A phenylalanine sits beside a tyrosine on a loop of the target, a bacterial glutaredoxin domain-containing protein. The starting design, an 87-residue helical minibinder, gathers several side chains around this aromatic pair. All structures and binding changes described here are computed predictions, not experimental observations.

Target: MRKILNETKITPKAQESMASFYAPIIVEIEQAIQSNEWVVIGMAHNPPVKNARKLLKERNIKYKYIEHGNYFNGWKLRLAIKLWSGWPTFPQVFHNGILVGGSSDLKAYLASK

Starting design: GEEAAEAFARAVVGMSDEELKALAGRMLKLSPEEKREFVELMKSFLGEEKGAIVEKLIRMMHEYDLEDMAEILADLREAFREKLASQ

A model of the two together, with the target as the first chain:
């Protein structure tokens, strides 16, 4: 697992700032991945996101799609999502509340079923 | 120059979605030289950060159909609105 800074090495004030950074959006995402078998988190006009959605559609898999921003805006919100999940790119695909990864990971995951 | 980039931005801001779709068709047909010129104009007008975004989108243009390009131009239209409003 990628190392993350231990909370004992973070001041209480900094922890408050970290916890508040787009917190409502993170709560919504957590609710979505618990309420839906498949969730794809993406951004507008991103070819890997389009590919992940196509992989699911061609298998007639129902999924919840959550889109945040485009190349010109929404980067802070997308940063918050990456910090929360630890996954550095989009899409971020979840199955039964578990992070599968991006588009290539989804393809491999589906082929193993 | 900057005058040409601003004139283009003001024209785009005034476009309807249908006009943006027509522009998208023309953008998809740009020559390599025209693409480089467009990127330089966007860097000069929008700044290096947003200009680099435009450059990335131009490099990925082969991945986009007409509808994709029209939607990207709508996003660029909003970026232009923000830039013009800040002046």

The binder's fourth helix lies against target Y71 and F72, while its fifth reaches target H45, K50, N70 and F72. Mutations always refer to the binder.

## Design 1: I72Y

When I72Y is introduced into the starting design, predicted binding declines. Binder I72 packs against target H45, whereas the tyrosine variant has no reliable pose. The larger ring may not fit there, and I72 stays.

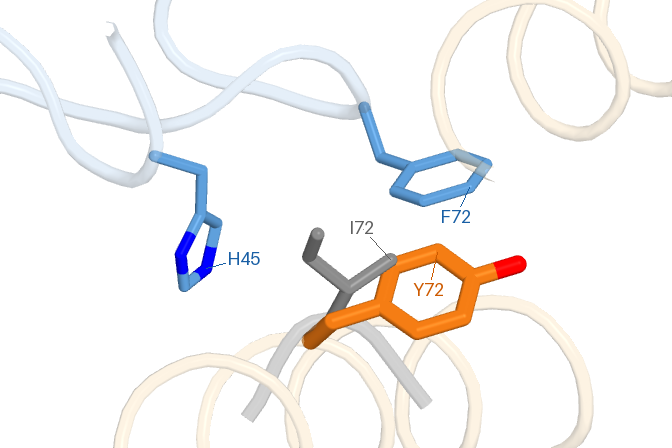
I72Y near target H45 and F72, with the old side chain gray, the new one orange and target residues blue. In every panel, a dashed line is a polar contact in that particular model; a bond that most other predictions lack is treated as absent in the text.

## Design 2: K50Q/K56E/M60L

The K50Q/K56E/M60L variant is predicted to bind much more tightly than the starting design. Binder K50 only grazed target F72; glutamine packs against it and hydrogen-bonds to the backbone of target Y71. Positions 56 and 60 loosen their contact with Y71, while binder Y64 gains a hydrogen bond to it and binder E49 and I53 reach target W75. No mutation can take sole credit, and all three carry forward.

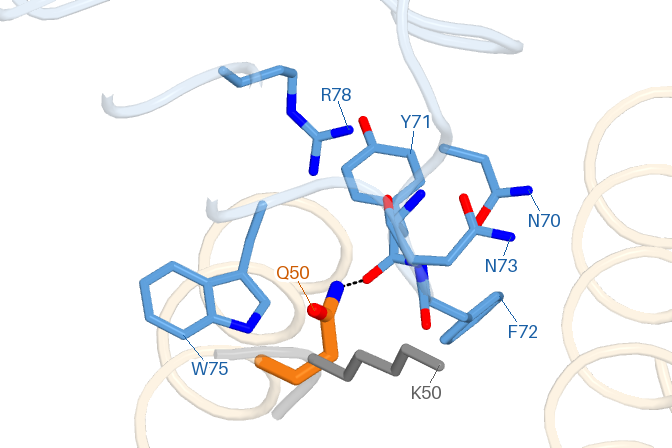
K50Q near target Y71, F72 and W75, with the old binder overlaid on the new pose.

## Design 3: E56M/L60I/E63D/L76N

Judged against the best design so far, E56M/L60I/E63D/L76N greatly diminishes predicted binding. Binder E63 packed on target P47, and binder L76 on target F72. Shortening the first and making the second polar could weaken both contacts, but no dependable pose emerges to check this.

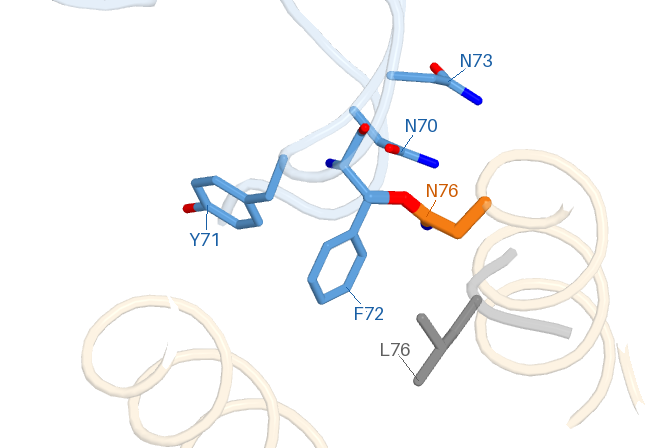
L76N near target N70, Y71 and F72.

## Design 4: L57E/E71N/L76A

The L57E/E71N/L76A change hurts predicted binding badly and leaves the pose uncertain. It removes the leucines lying against target Y71 and F72, along with a glutamate that hydrogen-bonds to target H45. Losing nonpolar cover for the rings is a plausible cause.

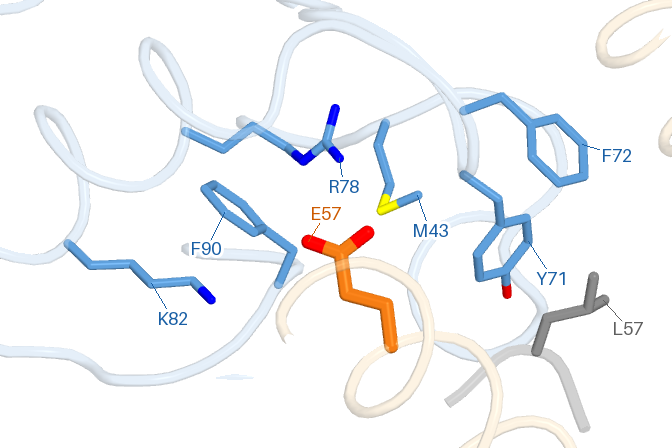
L57E near target Y71, F72 and R78, overlaid on the earlier pose.

## Design 5: Q50G/L60R/A70V

I'd call Q50G/L60R/A70V a loser for predicted binding. Glycine gives up binder Q50's hydrogen bond to the backbone of target Y71 and its packing on target F72. Binder R60 reaches target P48 and the backbone of target F90, while position 70 still makes no lasting contact. Binder Y64 also loses its bond to the target H45 backbone, so the new contacts apparently fail to repay the losses.

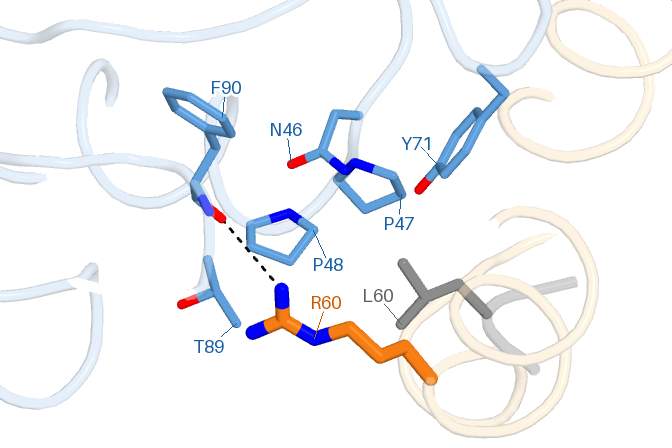
L60R near target P47, P48 and F90.

## Design 6: Y64K

With Y64K, the complex is predicted to form far less readily, and no trustworthy pose is found. Binder Y64 packs on target P47 and Y71 and hydrogen-bonds to both Y71 and the target H45 backbone. A flexible, charged lysine probably cannot replace a ring that combines packing with polar bonding.

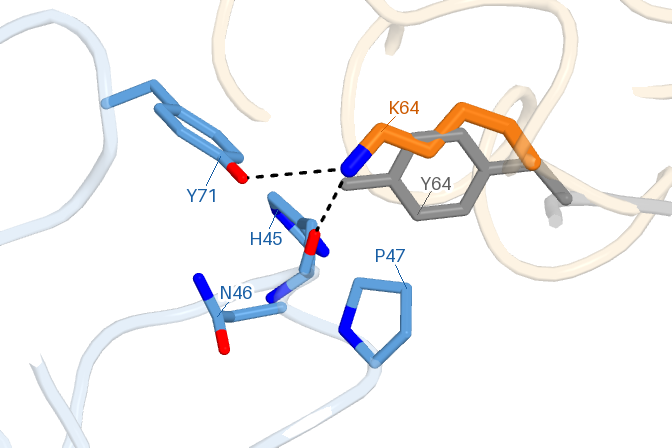
Y64K near target H45, P47 and Y71.

## Design 7: I53D

When I53D enters the best design so far, predicted binding improves. Isoleucine packed on target Y71 and W75; aspartate keeps the Y71 contact and forms a salt bridge with target R78. Binder Q50 also gains hydrogen bonds to the backbone of target N73 and G74. Pairing with a nearby charge seems worth more here than the lost nonpolar contact, and D53 is kept.

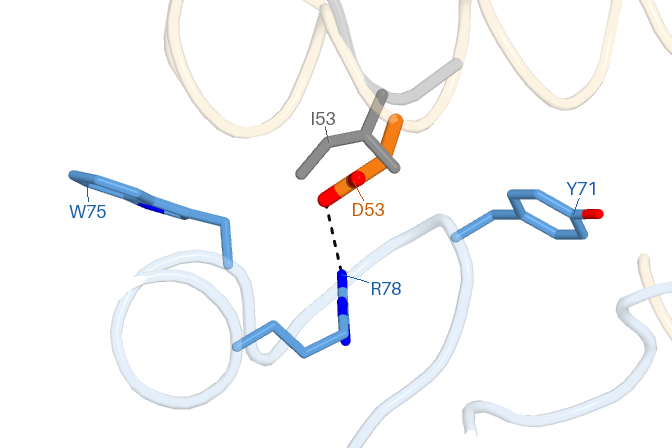
I53D near target Y71, W75 and R78.

## Design 8: A4E/A52K/L66P/D68E

The A4E/A52K/L66P/D68E variant is expected to bind more tightly than the best design so far. Only position 68 has steady target contacts: the longer glutamate retains the salt bridge to target K50 and adds a hydrogen bond to target H45, while binder D75 loses its own bond to H45. The other mutations could act indirectly, so credit remains shared. All four carry forward.

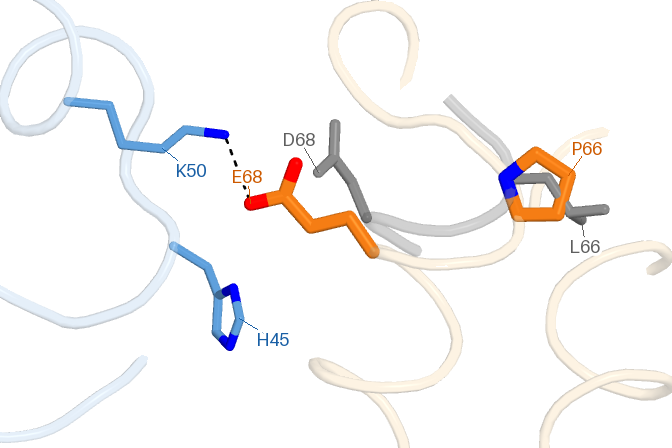
D68E and L66P, shown with target H45 and K50.

## Design 9: Q50E/E56G/E68D/D75F

Compared with the best design so far, Q50E/E56G/E68D/D75F sharply reduces predicted binding. The replaced side chains contacted the target's aromatic loop and its H45 and K50, so much of the interface changes at once. With no credible pose, the cause cannot be pinned down.

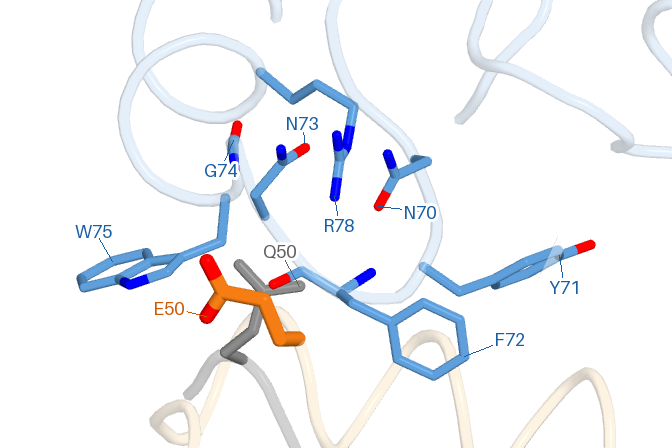
Q50E near target Y71 through W75, overlaid on the earlier pose.

## Design 10: E49L/E68S/A79D

The E49L/E68S/A79D change is very harmful to predicted binding, and the pose is unresolved. Binder E49 rested on target W75. Serine cannot reproduce binder E68's salt bridge to target K50, and aspartate puts a charge where binder A79 touched target F72. Any of these changes could contribute.

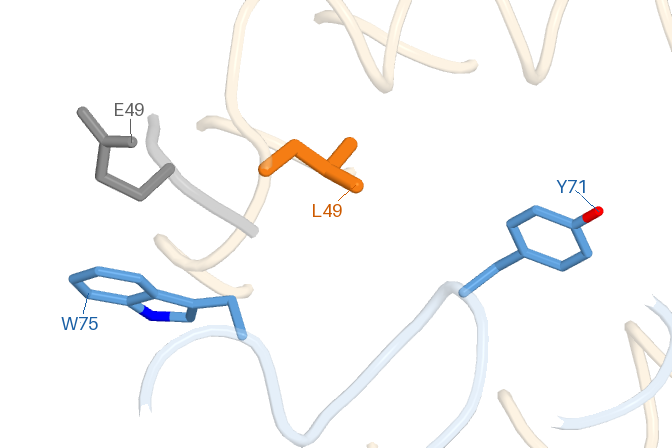
E49L near target Y71 and W75, overlaid on the earlier pose.

## Design 11: L57A

I'd count L57A as a loss for predicted binding. Leucine spans target Y71 and F72, but alanine reaches only Y71, and binder E56 loses its packing on that ring too. This single mutation suggests that position 57 needs enough nonpolar length to meet both rings.

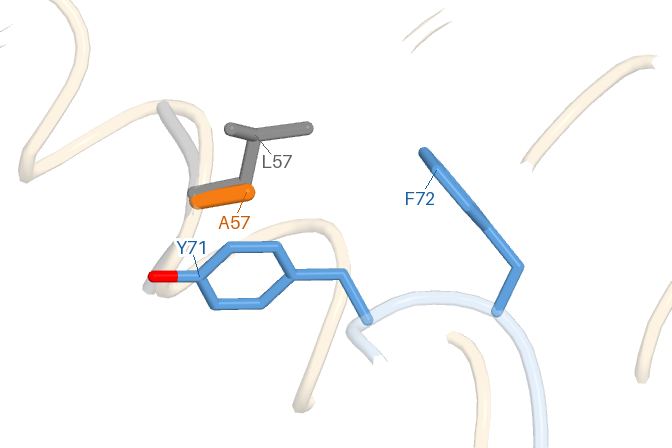
L57A near target Y71 and F72.

## Design 12: Q50D

Upon the Q50D mutation, the complex is expected to form much less readily. By now binder Q50 hydrogen-bonds to the backbone of target Y71, N73, G74 and W75, while aspartate merely brushes these residues. It is shorter and lacks an amide hydrogen to donate, either of which could matter. A new salt bridge from binder E49 to target K76 does not make up the loss.

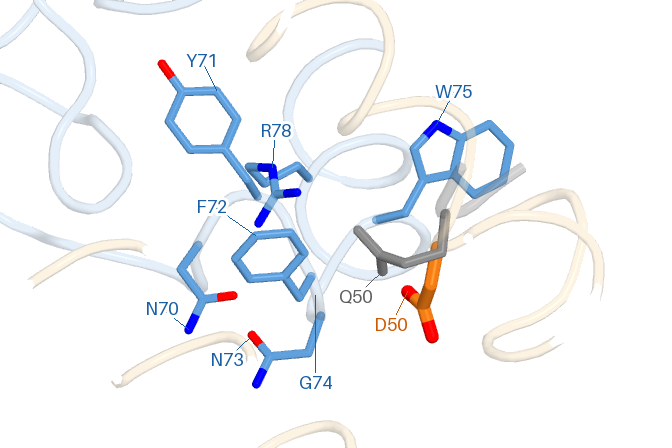
Q50D near target Y71 through W75.

## Design 13: E68K

When E68K is introduced, predicted binding falls steeply. Glutamate paired with target K50 and hydrogen-bonded to target H45; lysine loses both and brings a positive charge close to that target lysine. Repulsion is a likely contributor, and binder Q50 also slips from target N73.

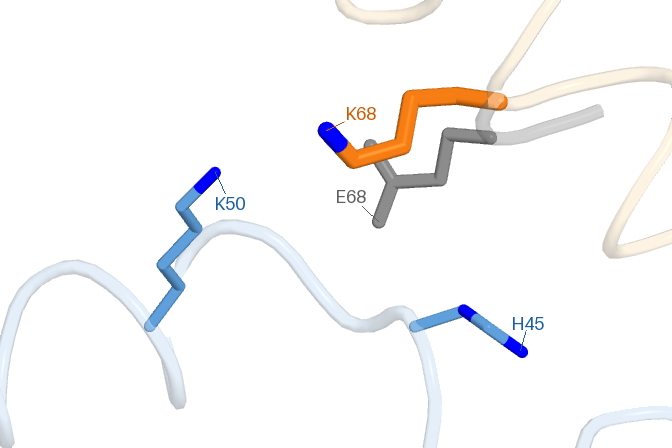
E68K near target H45 and K50.

## Design 14: L46E/E49R/Q50Y/E56I

The L46E/E49R/Q50Y/E56I variant is modelled as binding far less tightly than the best design so far. Binder position 46 leaves target F72, positions 49 and 50 only skim target W75, and position 56 hardly meets target Y71. Glutamine's backbone hydrogen bonds vanish, a probable cost among several.

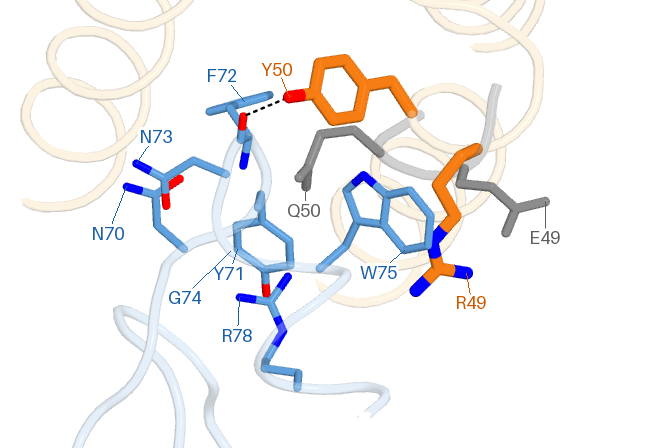
Q50Y and E49R near target Y71, F72 and W75.

## Design 15: Q50E

Judged against the best design so far, Q50E alone greatly weakens predicted binding. Glutamate packs on and hydrogen-bonds to target W75 but loses glutamine's bonds along the loop backbone. Because the two side chains are nearly the same size, reach is evidently not enough. The neutral amide probably matters because it can donate hydrogen bonds as well as accept them.

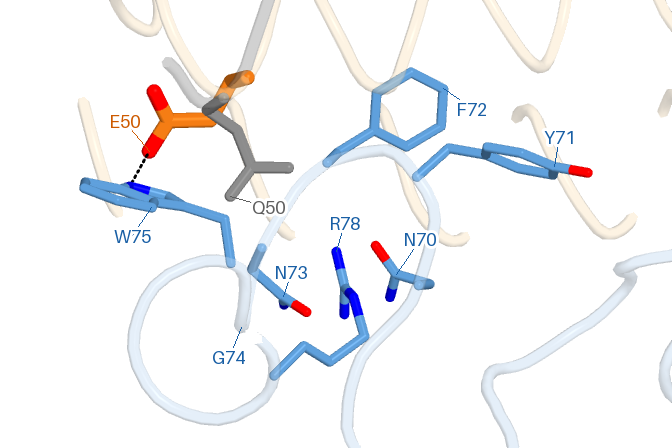
Q50E near target Y71 through W75.

## Design 16: E49D/E63M/E71L/L76F

The E49D/E63M/E71L/L76F change severely hurts predicted binding. The original side chains packed on target W75, P47, H45 and F72, respectively. The variant cannot be placed with confidence, so contacts do not explain the result.

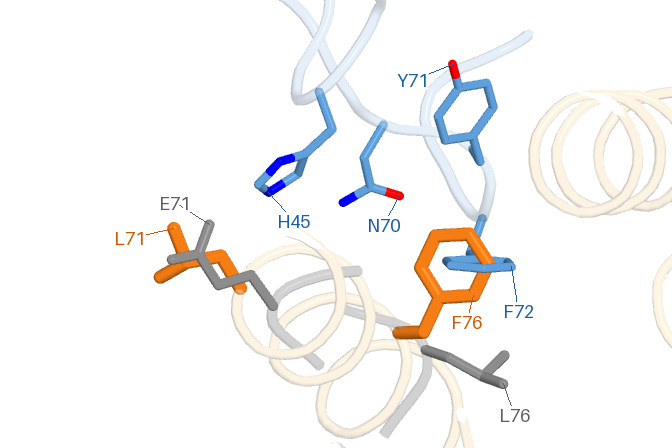
E71L and L76F near target H45 and F72, overlaid on the earlier pose.

## Design 17: E49I/D53Y/E63L/A79W

I'd rate E49I/D53Y/E63L/A79W a heavy loser for predicted binding. Binder I49 and L63 keep their predecessors' contacts. Binder Y53 packs on target M43, Y71, W75 and R78, and binder W79 adds a hydrogen bond to the target F72 backbone. Yet the salt bridge to R78 disappears, as do binder Q50's bond to Y71 and packing on F72. The added bulk may displace more useful interactions.

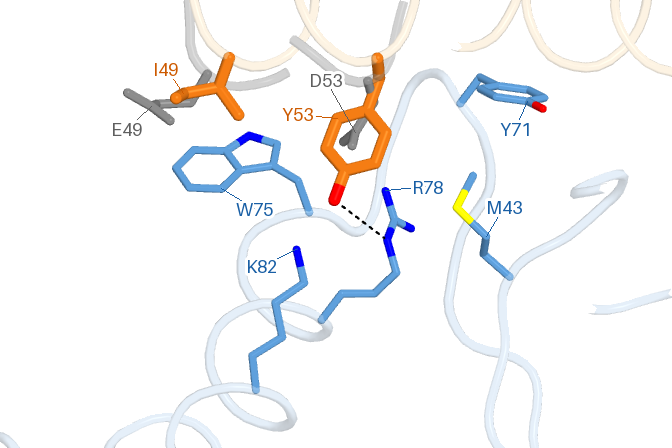
D53Y and E49I near target Y71, W75 and R78.

## Design 18: E68D/D75N/L76F

With E68D/D75N/L76F, the complex is predicted to form far less readily. Position 68, which bonded to target H45 and K50, shortens; position 75 loses its charge beside target N70; and position 76 grows against target F72. Aspartate at 68 was tolerated earlier, so the other mutations are suspects, though no reliable pose settles it.

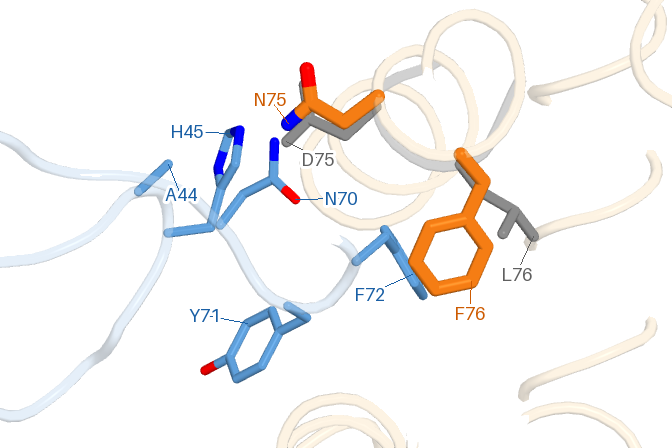
D75N and L76F near target N70 and F72, overlaid on the earlier pose.

## Design 19: L46H/E49P/L57W/L60I

When L46H/E49P/L57W/L60I is introduced, predicted binding drops sharply and the pose becomes uncertain. The replaced leucines packed on target F72, Y71 and P47, and the glutamate on target W75. Tryptophan might crowd the rings and proline might distort the helix, but neither is tested alone.

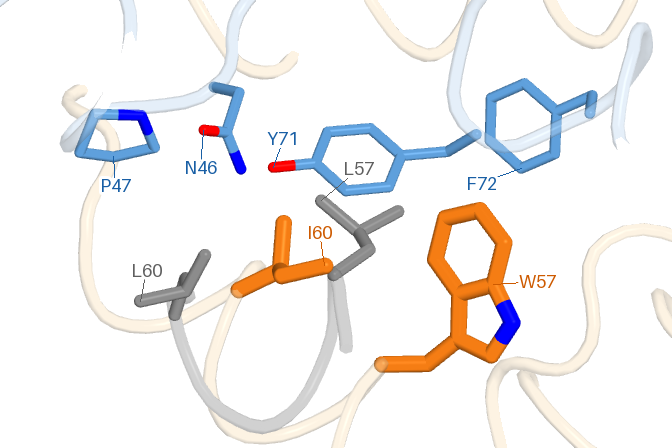
L57W and L60I near target P47, Y71 and F72, overlaid on the earlier pose.

## What this target wants

The best design overall is design 8, which carries A4E/K50Q/A52K/I53D/K56E/M60L/L66P/D68E. It has a confidently modelled interface and is predicted to bind far better than the start.

Final design: GEEEAEAFARAVVGMSDEELKALAGRMLKLSPEEKREFVELMKSFLGEEQGKDVEELIRLMHEYDPEEMAEILADLREAFREKLASQ

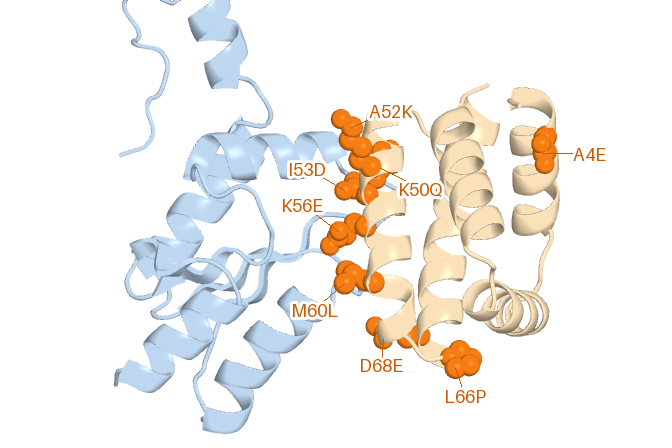
The final complex, with the target pale blue, the binder pale orange and the mutated side chains as orange spheres.

The predictions favor nonpolar cover for target F72, supplied by binder L46, V54, L57, I72, L76 and A79, with L57 also reaching target Y71. Around this patch they favor glutamine at binder position 50 to bond with the loop backbone, and tyrosine at 64 to link target H45, P47 and Y71. They also favor acidic side chains opposite the target's positive charges: aspartate at 53 for target R78, and glutamate at 68 for target K50 and H45.

The single mutations argue against an acid at binder position 50, lysine at 64 or 68, shrinking L57, and enlarging I72 to tyrosine. Designs that add charge or bulk around target F72 also fare poorly in the predictions, though that warning is less certain because those mutations come in groups.